# Substitutions in an antibody Fv against a bacterial JAB domain-containing protein

The target was a bacterial JAB domain-containing protein: MVRLPRALAGEVIAHAREAAPLEACGVVGLREGRVERLARARNYSQTPQVHFTFTNPAPGARLGADDGYKLIMDYDRDGLDLGVYHSHPASPAYPSPTDRREMSQTWPDILQLVVSLRLGPDQPELFAYRIDSQGGVTQDELRIED

The starting Fv, numbered sequentially along its heavy (H:) and light (L:) chains, was: VH: QVQLQESGPGLVKPSETLSLTCTVSGFISSQEYSHWVRQAPGKGLEWLGVITPSGAIRYNTPFTSRLTISVDTSKNQFSLKLSSVTAADTAVYYCARTGPVGENHWGQGTLVTVSS VL: EIVLTQSPDFQSVTPKEKVTITCRASQSIEDFLHWYQQKPDQSPKLLIKHASILVSGIPSRFSGSGSGTDFTLTINSLEAEDAATYYCQQILAYPYTFGQGTKLEIK

Computed backbone of the complex, before any changes:
Amino acid sequence: MVRLPRALAGEVIAHAREAAPLEACGVVGLREGRVERLARARNYSQTPQVHFTFTNPAPGARLGADDGYKLIMDYDRDGLDLGVYHSHPASPAYPSPTDRREMSQTWPDILQLVVSLRLGPDQPELFAYRIDSQGGVTQDELRIED
Amino acid sequence: QVQLQESGPGLVKPSETLSLTCTVSGFISSQEYSHWVRQAPGKGLEWLGVITPSGAIRYNTPFTSRLTISVDTSKNQFSLKLSSVTAADTAVYYCARTGPVGENHWGQGTLVTVSS
Amino acid sequence: EIVLTQSPDFQSVTPKEKVTITCRASQSIEDFLHWYQQKPDQSPKLLIKHASILVSGIPSRFSGSGSGTDFTLTINSLEAEDAATYYCQQILAYPYTFGQGTKLEIK
Repeated sequence: MVRLPRALAGEVIAHAREAAPLEACGVVGLREGRVERLARARNYSQTPQVHFTFTNPAPGARLGADDGYKLIMDYDRDGLDLGVYHSHPASPAYPSPTDRREMSQTWPDILQLVVSLRLGPDQPELFAYRIDSQGGVTQDELRIED
Repeated sequence: QVQLQESGPGLVKPSETLSLTCTVSGFISSQEYSHWVRQAPGKGLEWLGVITPSGAIRYNTPFTSRLTISVDTSKNQFSLKLSSVTAADTAVYYCARTGPVGENHWGQGTLVTVSS
Repeated sequence: EIVLTQSPDFQSVTPKEKVTITCRASQSIEDFLHWYQQKPDQSPKLLIKHASILVSGIPSRFSGSGSGTDFTLTINSLEAEDAATYYCQQILAYPYTFGQGTKLEIK
């Protein structure tokens, strides 16, 4: 079970709305199954309408404050369990084949929050998943807390 | 284990309203979708509509003027009303619940015959 | 609306043979496709979710493949109990749609 404060769920949804029709993404930090913090990350994808990546394509690029790998390192240093989030502007709230392939190779078994705006910006769908090293998807129960 | 059971009249007169209820028992997740699907005798499956976990409702295009889907969460029930029925609405009606990772439970189906 | 076209409509098959059923979508649906089995007088039963993931409790002789527009359900070493009608369903976009069905019979 993943516990997500309502204010932080609101921030994920707001990022998804602002980024549409592009995919939003970010880094999530948890402690004992509760999301403690999260931050928007830059989507470096060359096809951001249907894909996200934290991988900066520029060799030797200086990492900005919104660099997803930097955020991951910072959250790990602070003792937080790692998660990521991303948005689907028009498809279901479920990891795509590309999401599953990339996450299974890079960050297996971490929290994956997926928000979909396929029903319109006023009816977001938000679900939590884990993706194992073989690309298998398991749903975590998500509890929004006040 | 989740169980779904359709209930309602098996015979409906033309021009009247077909009304069905699906009762859900067992473990019930708030993160599931509730669907109605029908199948005319000897024909394929036809999706009618859905209630999403957030309460949004979507109908298949031909049914938008005649179909109402609703939920009563206190009774763990969701319902279908189809107005102005004709013989073309004779079918087995199924309710189903689905989850994003493939939870997929169907009722046994109930035949509704539209005949004078 | 996304149209799903199955092939063949009907197939008579000898036990222990390999059976292949195809489903083609009118536009890309990524892997948002399910396969169902329906025996006479029964409700549909989910076999394969998201194009290729075998549902728990379904025999391993069933498998699914494909993405985008072209999808395949395969039954390795058909058994008599596999005589049924098979449907694909897309779950990318409302309205959800089913293929017209493929009926398998045992010779």

All structures and binding outcomes described here were predicted computationally, not measured.

## Round 1: L:H50S

Replacing histidine with serine at L:50 made predicted affinity much lower than for the starting design, which served as the baseline. The CDR-L2 histidine had rested against target Y94, whereas the variant could not be placed reliably on the target. Serine was probably too small to stand in for a ring against that tyrosine.

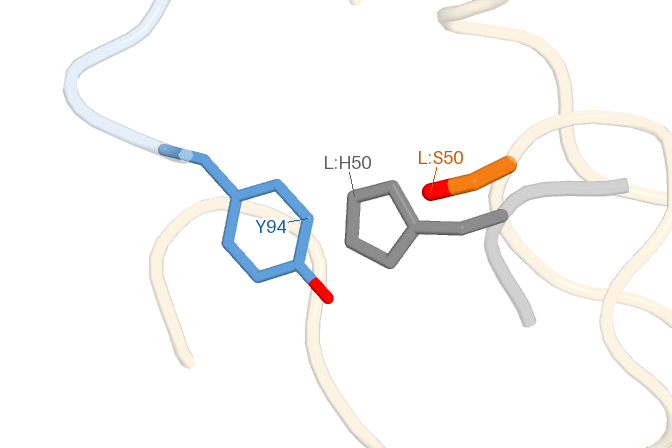
L:H50S beside target Y94, with the old side chain in gray, the new one in orange and the target in blue. Each close-up shows one of several predicted models, with close polar atoms joined by dashes; some don't hold up in repeat predictions, and the text doesn't count them.

## Round 2: L:L92D

L:L92D, in CDR-L3, was predicted to destabilize the complex severely and was dropped. The leucine had leaned on target S91, and with aspartate no dependable binding arrangement emerged. A carboxylate is costly to pull out of water, which may have made it a poor fit here.

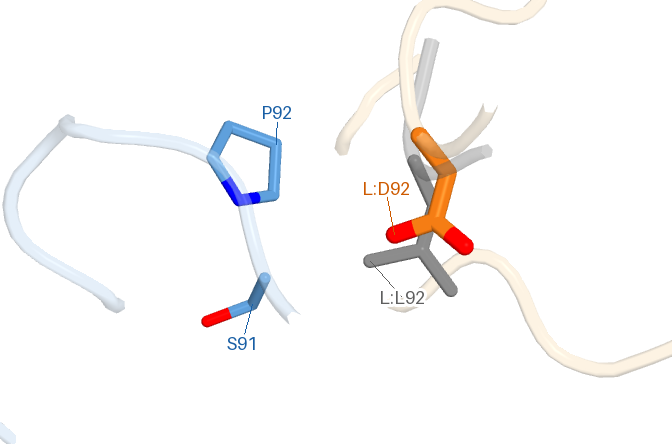
L:L92D with target S91 and P92.

## Round 3: H:P100I

With H:P100I, the modelled interaction got far weaker, so the baseline stood. This CDR-H3 proline had nestled against target strand residues F127, Y129 and Q139. The isoleucine variant had no trustworthy bound structure to inspect. Hydrophobicity alone was apparently not enough for this aromatic patch, and the branched side chain may have crowded it or altered the loop.

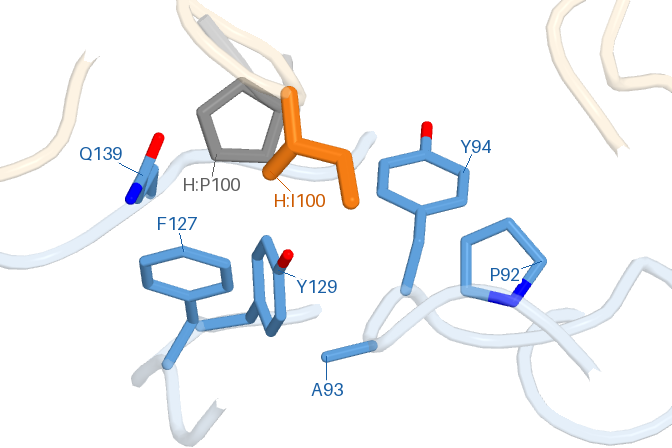
H:P100I with target residues including F127, Y129 and Q139.

## Round 4: L:L92H

Predicted binding was improved by L:L92H, which became the new baseline. Where leucine had touched target S91, histidine used its backbone to hydrogen-bond with target R118. Its neighbor L:I91 gained a backbone hydrogen bond to the same arginine. Since both bonds came from the main chain, the histidine ring may have helped indirectly, by changing how CDR-L3 sat against the target.

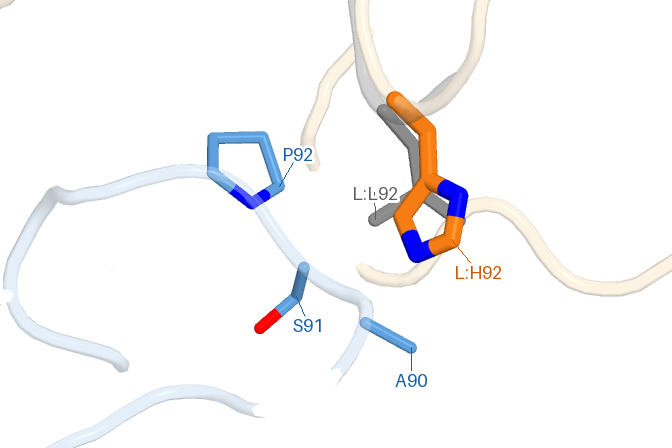
L:L92H with target A90, S91 and P92.

## Round 5: H:S54V/L:F32L

The pair H:S54V/L:F32L was expected to reduce affinity and was not kept. In CDR-H2, H:S54 had made no consistent contact, and valine only grazed target L119, P124 and E125. In CDR-L1, L:F32 had lain against both target P92 and Y94, while leucine reached only P92.

Elsewhere, H:T52 settled against target L119 and L:H50 gained a hydrogen bond to target Y94, but L:I91 lost its bond to target R118. Losing the aromatic contact at L:32 was a plausible cost, though neither substitution was tested alone.

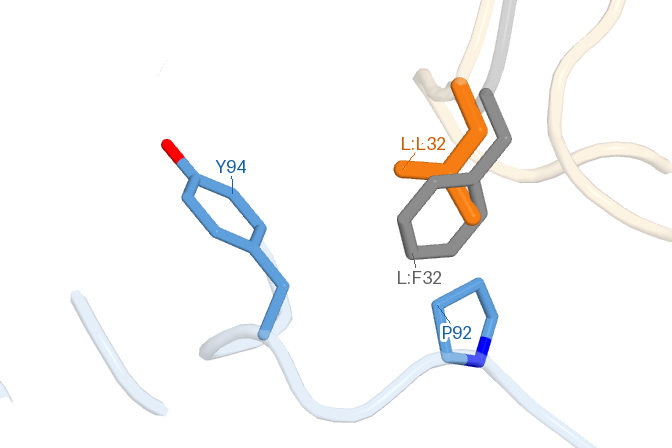
L:F32L with target P92 and Y94.

## Round 6: H:Y33V/L:F32V

Predicted affinity was far lower with H:Y33V/L:F32V, and both were discarded. In CDR-H1, H:Y33 had hydrogen-bonded to target E125 and pressed against E125 and F127, while L:F32 had covered target P92 and Y94. The variant found no convincing placement. Valine has neither the reach of a ring nor a hydroxyl, so both patches may have suffered, in unknown proportions.

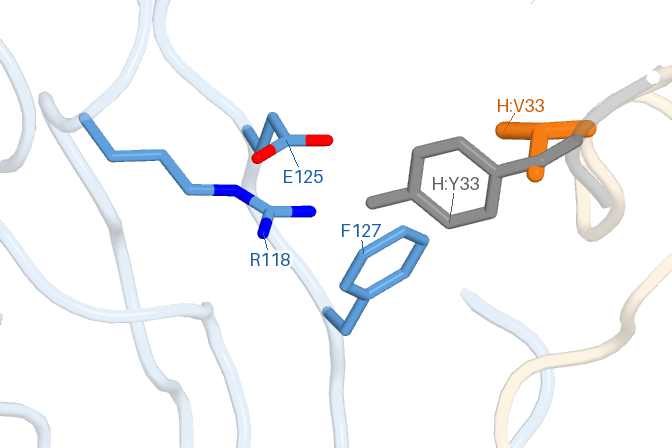
H:Y33V laid onto the earlier design's pose, with target R118, E125 and F127.

## Round 7: H:A56K

H:A56K left predicted binding essentially unchanged, and the baseline kept its alanine. That small CDR-H2 side chain had sat against target Q123, which lysine merely brushed. The flexible lysine could probably extend toward solvent, adding a charge with little benefit or penalty.

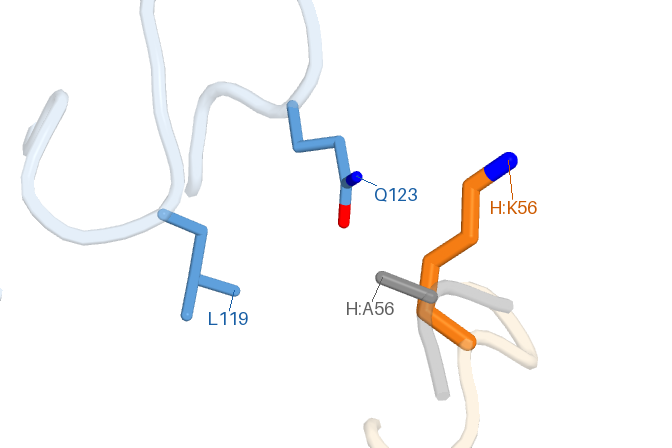
H:A56K with target L119 and Q123.

## Round 8: L:H92W

The modelled interaction was about as strong with L:H92W as before, so histidine stayed. Tryptophan preserved the backbone hydrogen bond to target R118 and added contact with target S91 and P92. The position evidently had room for a larger ring, but the extra surface brought no clear predicted gain.

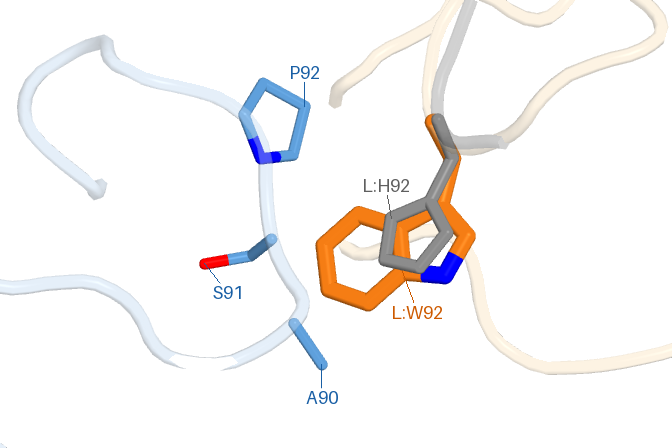
L:H92W with target A90, S91 and P92.

## Round 9: L:F32Y

L:F32Y reduced predicted binding and was set aside. Tyrosine kept the phenylalanine's contacts with target P92 and Y94 and added a hydrogen bond to the backbone of target Y94, so the contacts alone did not explain the loss. One possibility is that the new bond failed to repay the cost of stripping water from the hydroxyl.

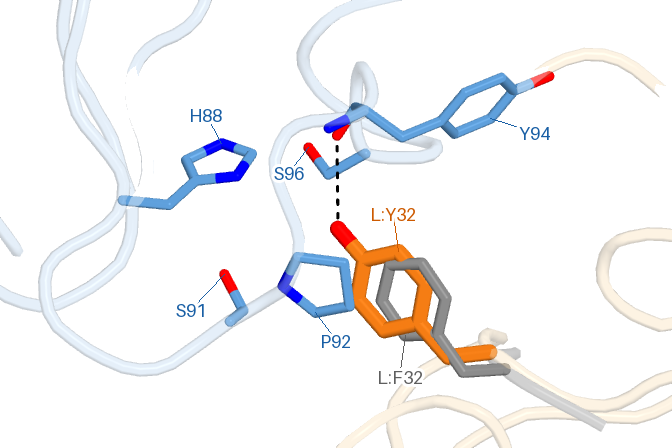
L:F32Y with target H88, S91, P92, Y94 and S96.

## Round 10: H:Q31R

H:Q31R was predicted to destabilize the complex, and glutamine was retained. In the baseline, this CDR-H1 residue touched target F127 and hydrogen-bonded to target Q139 and the backbone of target L142. Arginine engaged only Q139. A glutamine amide can both donate and accept hydrogen bonds, which may have suited this site better than the longer, donor-only arginine side chain.

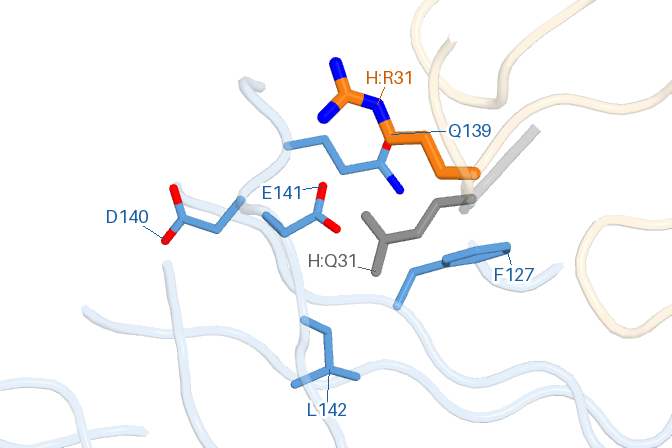
H:Q31R with target F127 and Q139 through L142.

## Round 11: H:T52W

Introducing H:T52W made the modelled interaction much weaker, leaving the baseline as it was. The CDR-H2 threonine had only skimmed target L119 and E125, and the tryptophan variant could not be positioned with any certainty. Light contact need not mean spare room: the bulky indole may have collided with the target or disturbed neighboring binder loops.

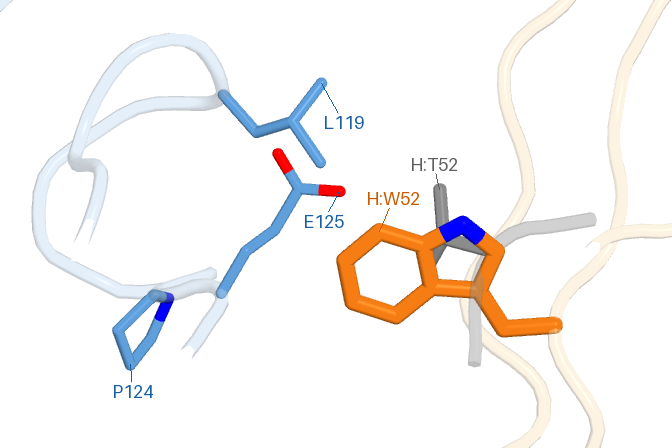
H:T52W laid onto the earlier design's pose, with target L119, P124 and E125.

## Round 12: H:P100N

Predicted affinity was much higher with H:P100N, which joined L:L92H in the baseline. Asparagine stayed against target F127 and Y129 and gave up the proline's contact with target Q139, a change that did not account for so large a gain. Freeing the backbone from proline was unlikely to be the whole story, given how isoleucine had fared. Asparagine is compact, polar and unbranched at its beta carbon, and may have allowed a loop shape that the other two did not.

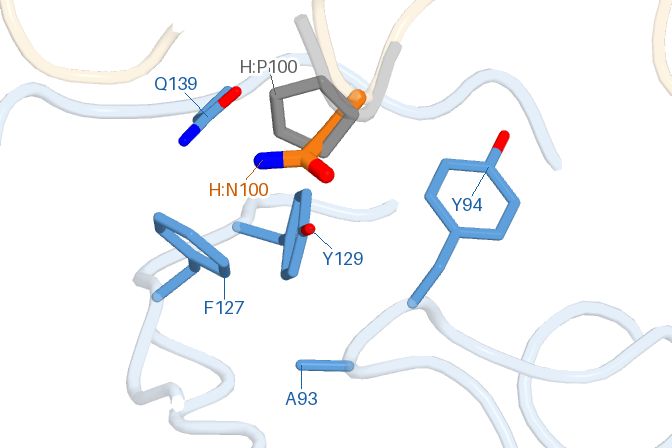
H:P100N with target A93, Y94, F127, Y129 and Q139.

## Round 13: L:F32Y

On the baseline containing H:N100, L:F32Y was expected to reduce affinity, and phenylalanine remained. As before, tyrosine lay against target P92 and Y94 and added a hydrogen bond to the latter's backbone. The change in CDR-H3 had apparently done nothing to make the hydroxyl welcome.

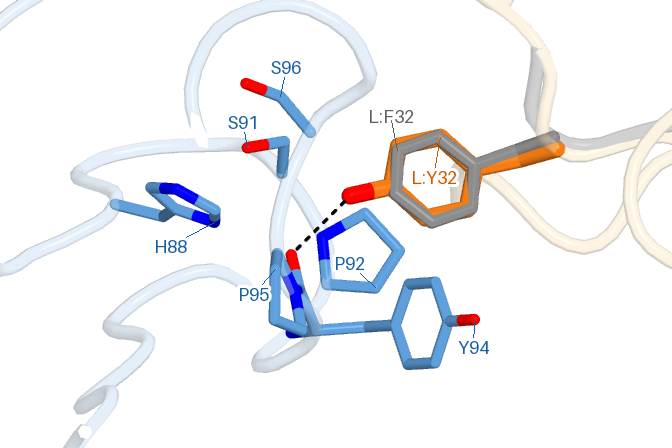
L:F32Y with target residues including P92, Y94 and P95.

## Round 14: L:A93S/L:Y96E

Together, L:A93S/L:Y96E were predicted to stabilize the complex, and both CDR-L3 substitutions entered the baseline. L:A93 had had no lasting target contact, and serine made only a glancing one with target R118. L:Y96 had hydrogen-bonded to R118, whereas glutamate made no persistent contact with the target.

The contacts therefore offered no clear reason for the gain. A negative charge in the neighborhood of the arginine might have helped at a distance, but no salt bridge appeared, and neither substitution could be credited separately.

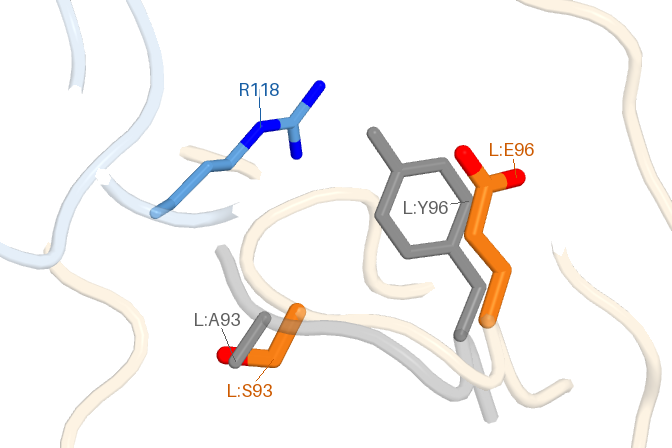
L:A93S/L:Y96E with target R118.

## Round 15: L:H92F

With L:H92F, predicted affinity held roughly level, and histidine was kept. In this baseline, L:H92 contacted target S91 and P92 as well as bonding to target R118 through its backbone. Phenylalanine retained the first two contacts without that bond. This suggested that a flat ring, common to histidine, tryptophan and phenylalanine, mattered more here than the hydrogen bond itself.

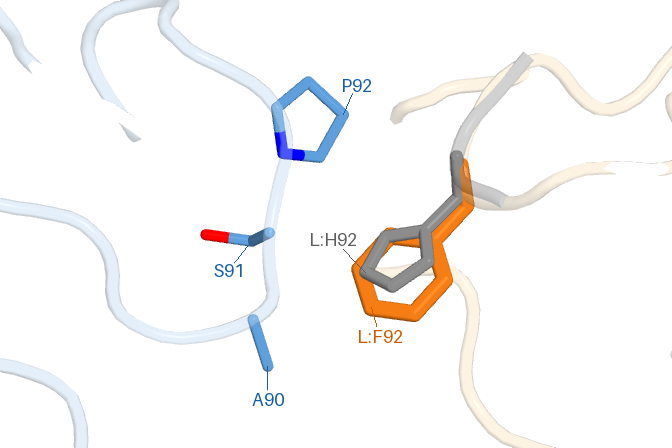
L:H92F with target A90, S91 and P92.

## Round 16: L:F32Y

When L:F32Y was made alongside L:S93 and L:E96, the modelled interaction got weaker, and the substitution was rejected. Tyrosine again kept the contacts with target P92 and Y94 and bonded to the latter's backbone. This time H:N100 also lost contact with target F127, although that could not explain the earlier results with tyrosine. The same outcome on three baselines pointed to the hydroxyl itself.

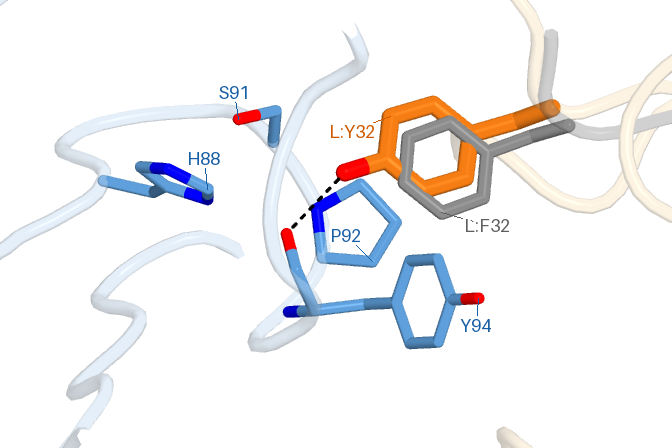
L:F32Y with target H88, S91, P92 and Y94.

## The resulting design: H:P100N/L:L92H/L:A93S/L:Y96E

The best design was the baseline established in round 14, whose predicted affinity was far higher than that of the starting Fv. Its interface was modelled with confidence.

Its sequence was: VH: QVQLQESGPGLVKPSETLSLTCTVSGFISSQEYSHWVRQAPGKGLEWLGVITPSGAIRYNTPFTSRLTISVDTSKNQFSLKLSSVTAADTAVYYCARTGNVGENHWGQGTLVTVSS VL: EIVLTQSPDFQSVTPKEKVTITCRASQSIEDFLHWYQQKPDQSPKLLIKHASILVSGIPSRFSGSGSGTDFTLTINSLEAEDAATYYCQQIHSYPETFGQGTKLEIK

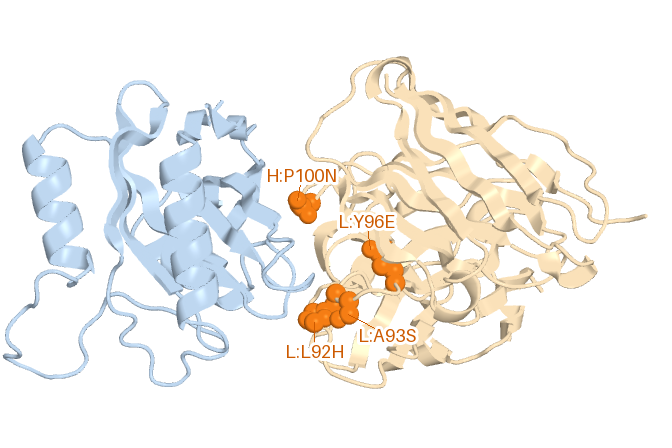
The whole final complex, with the target in pale blue, the binder in pale orange and the side chains of H:P100N/L:L92H/L:A93S/L:Y96E as orange spheres.

## What this target wants from a binder

Against the target's strands, the predictions favored asparagine at H:100, lying on target F127 and Y129, with H:V101 beside it on target Y129 and V137 and H:P53 also meeting F127. Polar side chains completed this patch: H:Y33 hydrogen-bonded to target E125, and H:Q31 ended up bonding to the backbone of target D140 and L142.

Along the target loop from S91 to Y94, the predictions favored rings: phenylalanine at L:32, histidine at L:50, and histidine at L:92, where tryptophan or phenylalanine did about as well. Target R118 was held by the backbone of L:H92 and by L:Y94, with L:S93 and L:E96 favored as a pair. H:R58 engaged target L119 and Q123, and L:D31 formed a salt bridge with target R100, though neither binder position was varied.

The predictions argued against serine at L:50, aspartate at L:92, isoleucine at H:100, tryptophan at H:52 and arginine at H:31. Both pairs that swapped aromatic rings for aliphatic side chains also lowered predicted affinity. So did tyrosine at L:32, despite its extra hydrogen bond, which left the plain phenyl ring as the favored partner for target P92 and Y94.